# Reading the interface between a minibinder and a PemK/MazF toxin

A tyrosine, the only aromatic residue in the binding site, sits on a strand of the target, a PemK/MazF family toxin from a type II toxin-antitoxin system. Beside it lie a proline-bearing loop and an alanine-rich helix, and facing them is a helical minibinder of 78 residues.

Target sequence: MAERGRLYLWPRNRSLGDSKARPVLVIAPDVATRHSRRWVVLPLSTEQRLGSNPLAYMLEPSPSNGLRQTSFVMTWLPTAVHADQLQGPLGRLAAGELKAITAAVIQSLDLHCQEPWQPNGDQR

Starting binder: MTLAEEARRRGREATDSPDKAMNLVHYFLGFKELLNSKELREIALEAIRVVEGSEEVASETAGRIIRTLRREVERRAQ

Predicted structure:
């Protein structure tokens, strides 16, 4: 069963300065999670101001996702974690939500962008 | 539930929730084939309108994402 789409609790996130555990969503594909203990995840936050951020994907609590509060997936913050630090799983997202979140990551990281300069290719 | 039925449900929930409307924008960008349906294109345009009308969510970033979706809607409408 794929780890991608599972929510885990990340007990301590030094890069965010948190003193408390934070939910994270695994976005790393199977090929990555089978071959490495370093997984790419997206952190979640309950800060309600994130509702005004079009790149913060809102998740309401459900039995299947294990969240206790309305939370926002911070799609601009893909983060590498050691999988051994993760506690849980808390739950799993439905495939439709995971696909929508993936689309938001593409927007957050501008993954459709061509590099602005190419030798001899930019004649427009 | 089919992807189209899910889109209709999300459309109904998004009418007075800019956060859900923005989620629905991302949903359609993840399932662009749904935009082959006129009904679903209209739902996508309504989600765009909800985001554009929200003082809290409307932004230059939201505008860029919405323009991407609007282009996909227009391309499939011919």
């Amino acid at each position: 069963m794929a780890e991608r789409g599972r929510l885990y609790l990340w007990p301590r996130n030094r890069s965010l300065g948190d003193s408390k555990a934070r939910p994270v969503l695994v976005i790393a594909p199977d090929v990555a999670t089978r071959h490495s203990r370093r997984w790419v995840v997206l952190p979640l936050s309950t800060e309600q101001r994130l509702g005004s951020n079009p790149l913060a994907y809102m998740l309401e609590p459900s039995p299947s996702n294990g969240l206790r509060q309305t939370s926002f997936v911070m799609t601009w913050l893909p983060t590498a974690v050691h999988a051994d630090q993760l506690q849980g799983p808390l739950g799993r997202l439905a495939a439709g939500e995971l696909k929508a979140i993936t689309a938001a990551v593409i927007q957050s990281l501008d993954l459709h962008c061509q590099e602005p300069w190419q030798p001899n290719g930019d004649q427009r | 539930m089919t992807l189209a039925e899910e889109a209709r449900r999300r459309g109904r929930e998004a009418t007075d929730s800019p956060d859900k409307a923005m989620n629905l924008v991302h949903y359609f960008l993840g399932f662009k084939e749904l935009l082959n349906s006129k009904e679903l294109r209209e739902i996508a345009l309504e989600a765009i309108r909800v985001v554009e009308g929200s003082e809290e969510v409307a932004s230059e970033t939201a505008g860029r994402i919405i323009r991407t979706l609007r282009r996909e809607v227009e391309r499939r409408a011919q």

Structures and outcomes here are all computed, with the predicted interface settling each comparison and nothing measured at the bench. Every round mutates the best binder so far, called the incumbent, and compares the variant with it.

## The middle of helix 2

Round 1. Binder N23, on helix 2, rests against target Y57 and hydrogen-bonds to the backbone of M58, while binder A62, on helix 5, touches target P54. What does N23L+A62F do?

Result: The pair comes out far behind in the prediction, with no reliable bound arrangement. Leucine cannot make the asparagine's hydrogen bond, and phenylalanine may crowd the proline, but their effects cannot be separated.

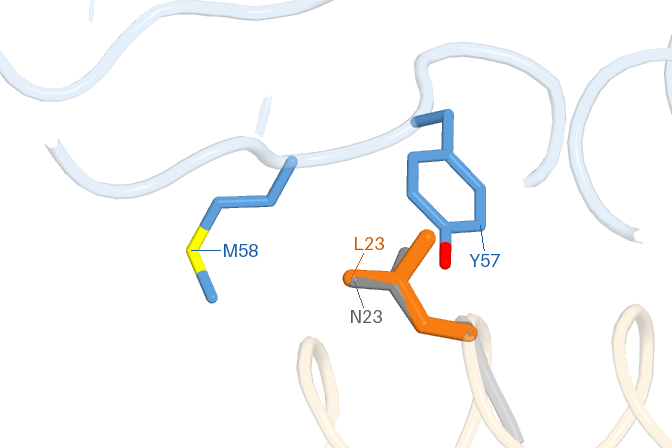
N23L is overlaid on the incumbent's pose near target Y57 and M58, with the old side chain gray, the new one orange and target residues blue. Here and below, any dashes link polar atoms that lie close in one sampled model; the description keeps to bonds found in a majority of the models.

Round 2. Binder G30 only grazes K99 and A103 on the target helix. How does G30Q fare?

Result: The prediction puts it far behind, and the binder's placement becomes uncertain. Having no side chain here may be what lets the two helices approach closely.

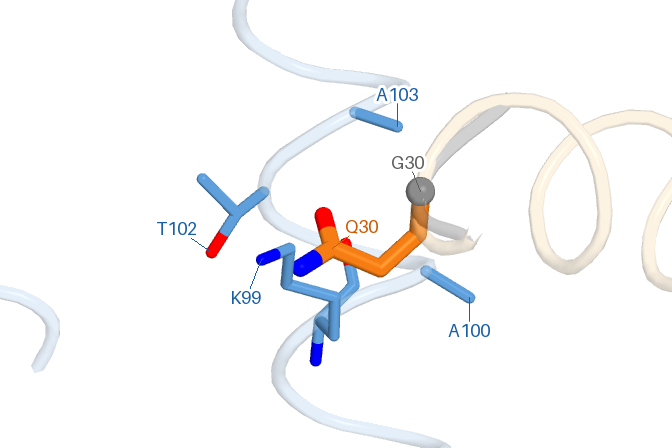
G30Q is laid onto the incumbent's pose beside target K99, A100, T102 and A103.

Round 3. Binder H26 hydrogen-bonds to the backbone of target P54 and nestles against Y57, A100 and A104. What happens with H26Q, which keeps the position polar?

Result: Glutamine comes out far behind in the prediction, without a dependable pose. It can form hydrogen bonds, but a flexible amide probably fills this space less well than a flat ring.

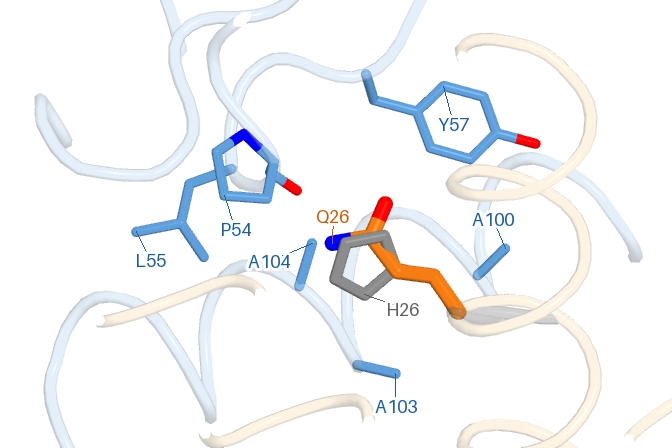
H26Q is superimposed on the incumbent's pose among target P54, Y57, A100 and A104.

Round 4. What if H26F puts a phenyl ring in that histidine's place, between target P54, Y57 and the alanines?

Result: This variant also falls far behind in the prediction, and no convincing complex emerges. Phenylalanine is larger and cannot bond to the P54 backbone. Taken with glutamine, it suggests that the site needs histidine's shape and polarity together.

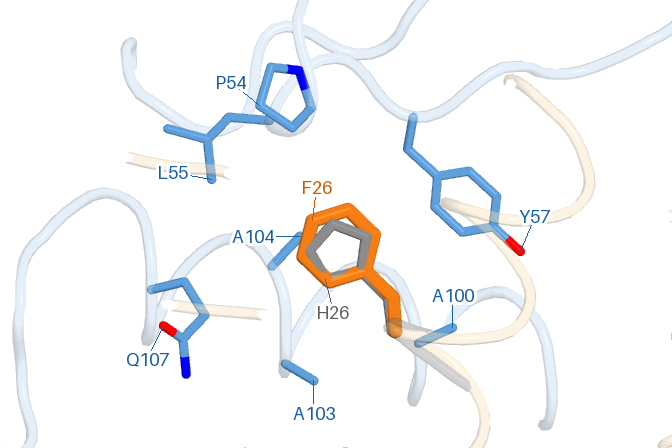
H26F is set onto the incumbent's pose near target P54, Y57, A100 and A104.

Round 5. Binder Y27 lies over target G96 and A100, and binder T68, on helix 5, brushes target Q107. Where does Y27L+T68N land?

Result: It lands behind in the prediction, with its docking left unclear. Small glycine and alanine residues offer a flat surface that may suit a ring better than branched leucine, though T68N could also contribute.

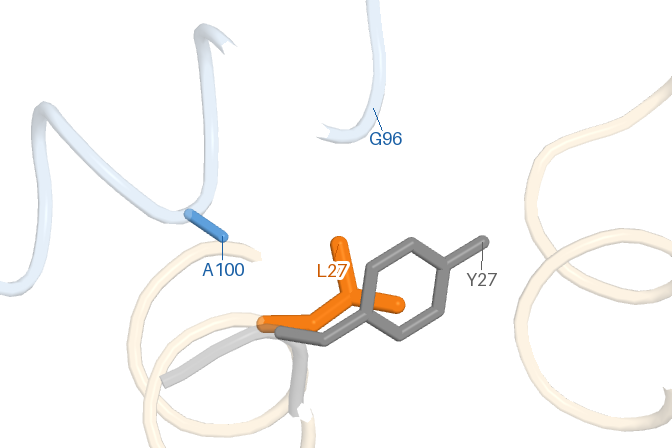
Y27L is shown facing target G96 and A100.

## Around target M58

Round 6. Binder K20, early in helix 2, runs along target M58 and forms a salt bridge with E60. What follows from K20N?

Result: The variant ends up far behind in the prediction and cannot be placed with confidence. Lysine offers a hydrocarbon stem to the methionine and a positive tip to the glutamate, and short, neutral asparagine likely replaces neither.

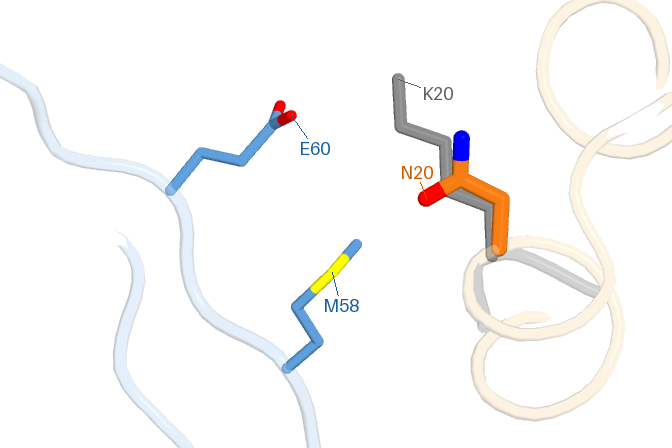
K20N is overlaid on the incumbent's pose next to target M58 and E60.

Round 7. Its neighbour, binder D19, touches target G51 and M58. What comes of reversing the charge with D19R?

Result: Arginine comes out far ahead in the prediction, and the D19R design becomes the incumbent. It touches the same target residues, so the contacts alone do not explain the gain. A longer side chain, or the removal of a negative charge from the neighbourhood of target E60, may help.

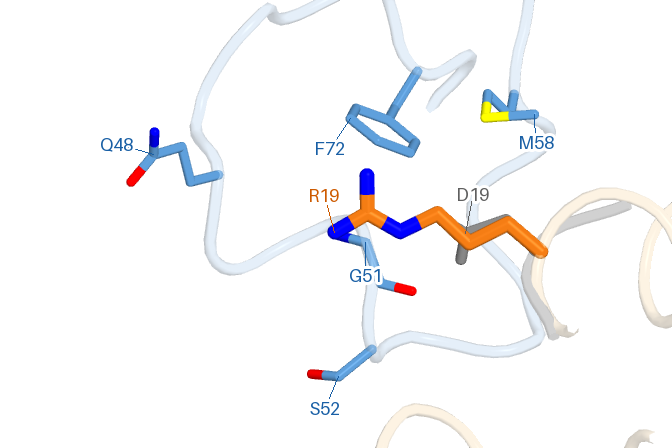
D19R appears with target Q48, G51, S52, M58 and F72.

## Target Y57 and the adjoining loop

Round 8. Binder R10 reaches from helix 1 to hydrogen-bond with target Y57. How does the design respond to R10P?

Result: It drops far behind in the prediction. Proline makes no lasting contact with the target, so the lost bond is a likely cause. Lacking a backbone NH, it may also disturb helix 1.

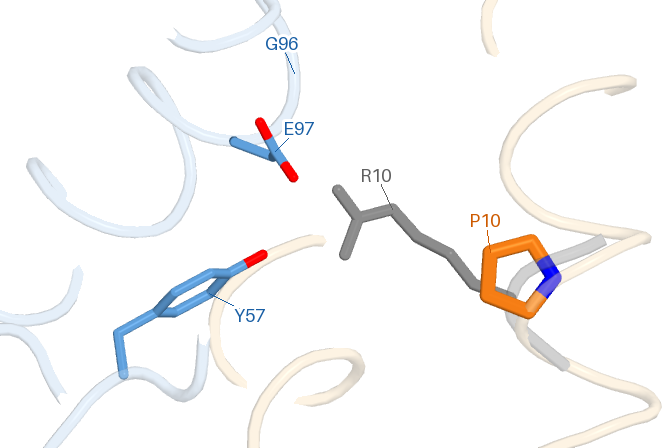
R10P is drawn with target Y57, G96 and E97.

Round 9. Binder R10 and H26 both meet target Y57, and H26 also contacts P54, A100 and A104. What if R10M+H26L makes both positions hydrophobic?

Result: The prediction leaves the pair far behind, with no trustworthy pose. Neither replacement can reproduce the original hydrogen bond, which plausibly matters, but this round cannot apportion the loss.

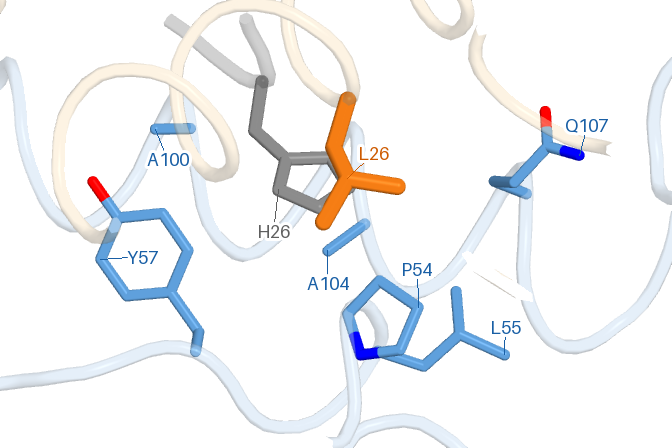
H26L is shown among target P54, L55, Y57, A100, A104 and Q107.

Round 10. On helix 5, binder I65 sits against target L55 and Q107. What is the effect of I65R?

Result: Arginine here comes out far behind in the prediction, and the binding geometry is unresolved. Isoleucine is a natural greasy partner for leucine, whereas a long, charged side chain is probably costly to bury beside it.

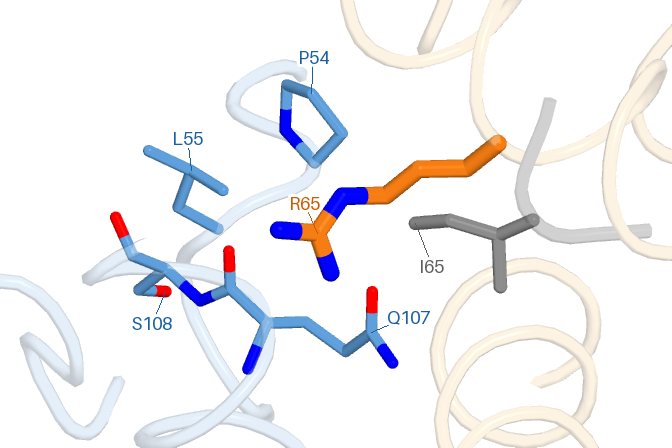
I65R is pictured near target P54, L55, Q107 and S108.

Round 11. Binder N23 still touches target Y57 and bonds to the M58 backbone. How does a large aromatic residue do there, in N23W?

Result: Tryptophan finishes far behind in the prediction, with no clear placement on the target. A small amide seems suited to the strand's exposed backbone, a reading that also fits the variant containing N23L.

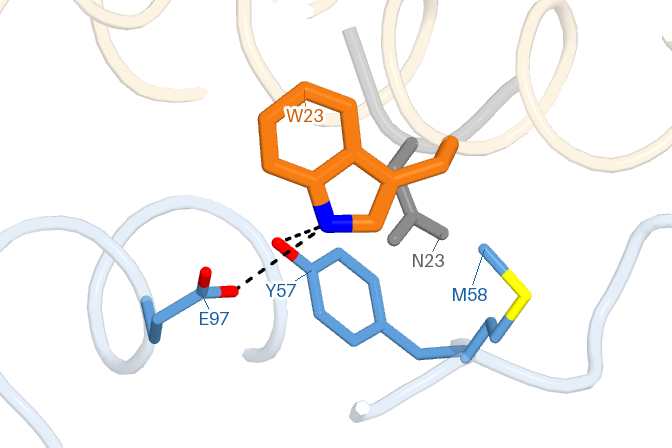
N23W is displayed beside target Y57, M58 and E97.

## Along the target from P54 to E60

Round 12. K20A trims the binder lysine that contacts target M58 and pairs with E60 down to a methyl group. How does that compare?

Result: It is far behind in the prediction. Alanine only skims M58, and the salt bridge is gone. As with asparagine, the likely cost is losing both reach and positive charge.

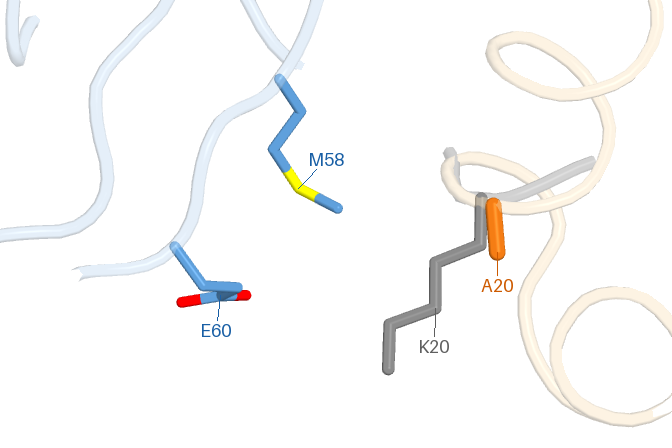
K20A is seen opposite target M58 and E60.

Round 13. R10L replaces the binder arginine bonded to target Y57 with leucine, a residue comfortable in helices. Which way does it go?

Result: Leucine comes out far behind in the prediction. It holds no consistent target contact, although binder R19 gains a hydrogen bond to the backbone of target A56. This suggests that proline's result involves more than helix disruption.

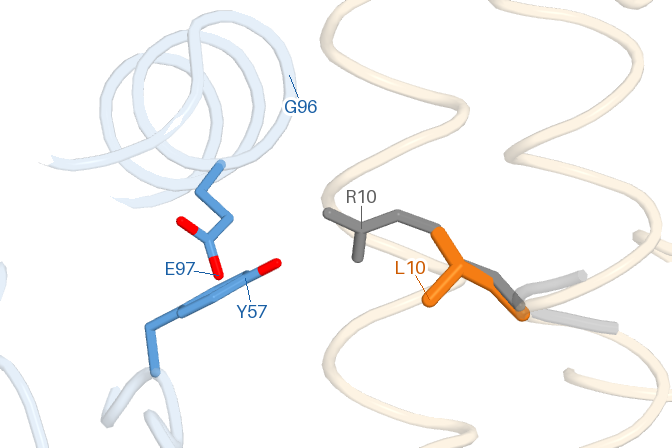
R10L is shown with target Y57, G96 and E97.

Round 14. Binder M22, on helix 2, leans on the ring of target P54. What does M22D bring?

Result: The mutation sends the design far behind in the prediction, leaving its pose in doubt. Aspartate probably gives up nonpolar packing while placing a charge where it is partly shielded from water.

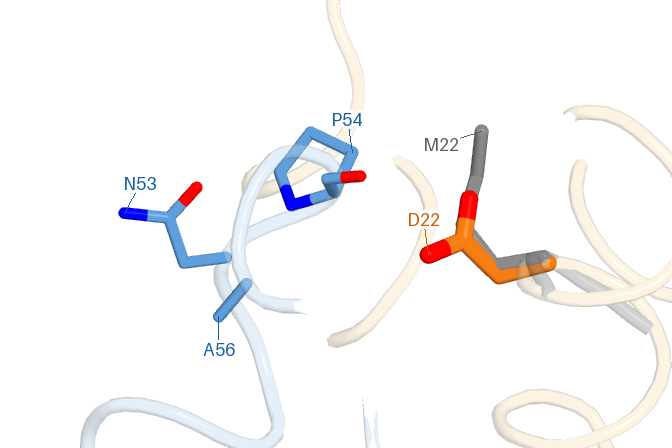
M22D is laid onto the incumbent's pose by target N53, P54 and A56.

Round 15. Histidine, like arginine, can donate a hydrogen bond. What happens when R10H puts it at the binder position bonded to target Y57?

Result: Histidine trails far behind in the prediction, making only glancing contact with Y57. Across the replacements tried, the simplest inference is that this position needs both length and a polar tip.

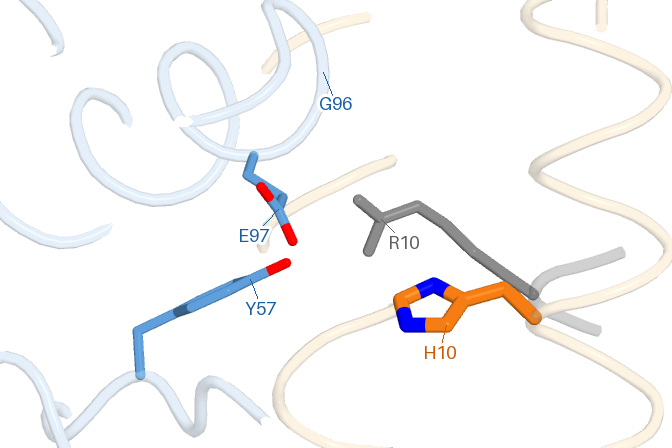
R10H appears alongside target Y57, G96 and E97.

## The rim near target G51 and G96

Round 16. The incumbent's R19 lies against target G51 and M58. How does the neutral amide of R19Q compare?

Result: Glutamine comes out ahead in the prediction and is carried forward. It keeps both contacts and adds a hydrogen bond to the G51 backbone, while binder H26 loses its contact with target Y57. The new bond may explain the gain, and positive charge appears unnecessary here.

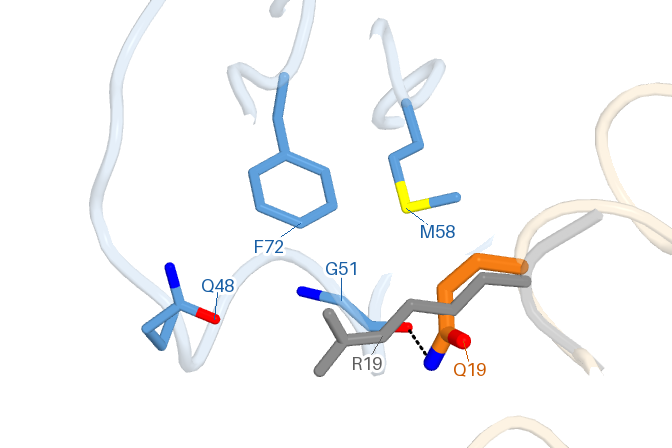
R19Q is drawn near target Q48, G51, M58 and F72.

Round 17. In the binder's loops, F31 rests on target G96 and K99, while V57 scarcely reaches target G51 and S52. What does F31N+V57F do?

Result: The pair moves ahead in the prediction, and both mutations join the incumbent. N31 hydrogen-bonds to the G96 backbone and still touches K99, while F57 spreads over target S52, N53 and P54. Elsewhere, binder R10 gains a salt bridge with target E97, binder N23 settles against target M58, and binder H26 regains target Y57. The added bond and broader packing may each help, but neither mutation is tested alone.

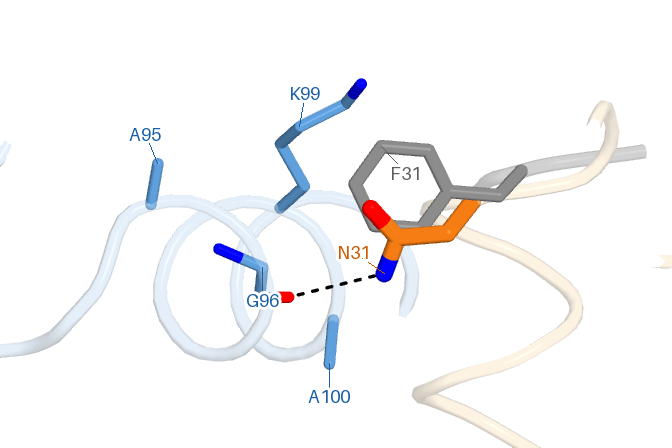
F31N is shown beside target A95, G96, K99 and A100.

## What this surface wants

The best design overall carries D19Q+F31N+V57F relative to the start. It comes out far ahead of that design in the prediction, with a confidently modelled interface.

Its sequence: MTLAEEARRRGREATDSPQKAMNLVHYFLGNKELLNSKELREIALEAIRVVEGSEEFASETAGRIIRTLRREVERRAQ

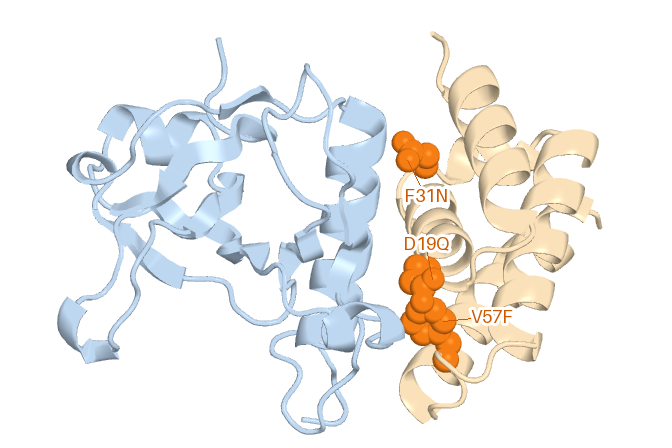
The whole final complex shows the target in pale blue and the binder in pale orange, with side chains that differ from the start as orange spheres.

The predictions favor a binder whose helix 2 offers compact polar groups to the target's backbone: histidine at 26 for P54 and asparagine at 23 for M58. Around these they favor long, positive side chains, with binder R10 reaching target Y57 and E97, and binder K20 crossing target M58 to E60.

Nonpolar packing is preferred at target P54 and L55, supplied by binder M22 and I65. Against the target helix, glycine is favored over glutamine at binder position 30. Keeping binder Y27 and A62 also looks sensible, though that evidence comes from paired mutations. At the rim, the predictions favor glutamine at 19 over arginine, and both over aspartate, along with N31 and F57 taken together.

The changes to avoid, as modelled, are shortening and neutralizing binder positions 10 and 20, putting charge at 22 or 65, adding bulk at 23 or 30, and trading H26 for a residue that offers only a ring or only polarity.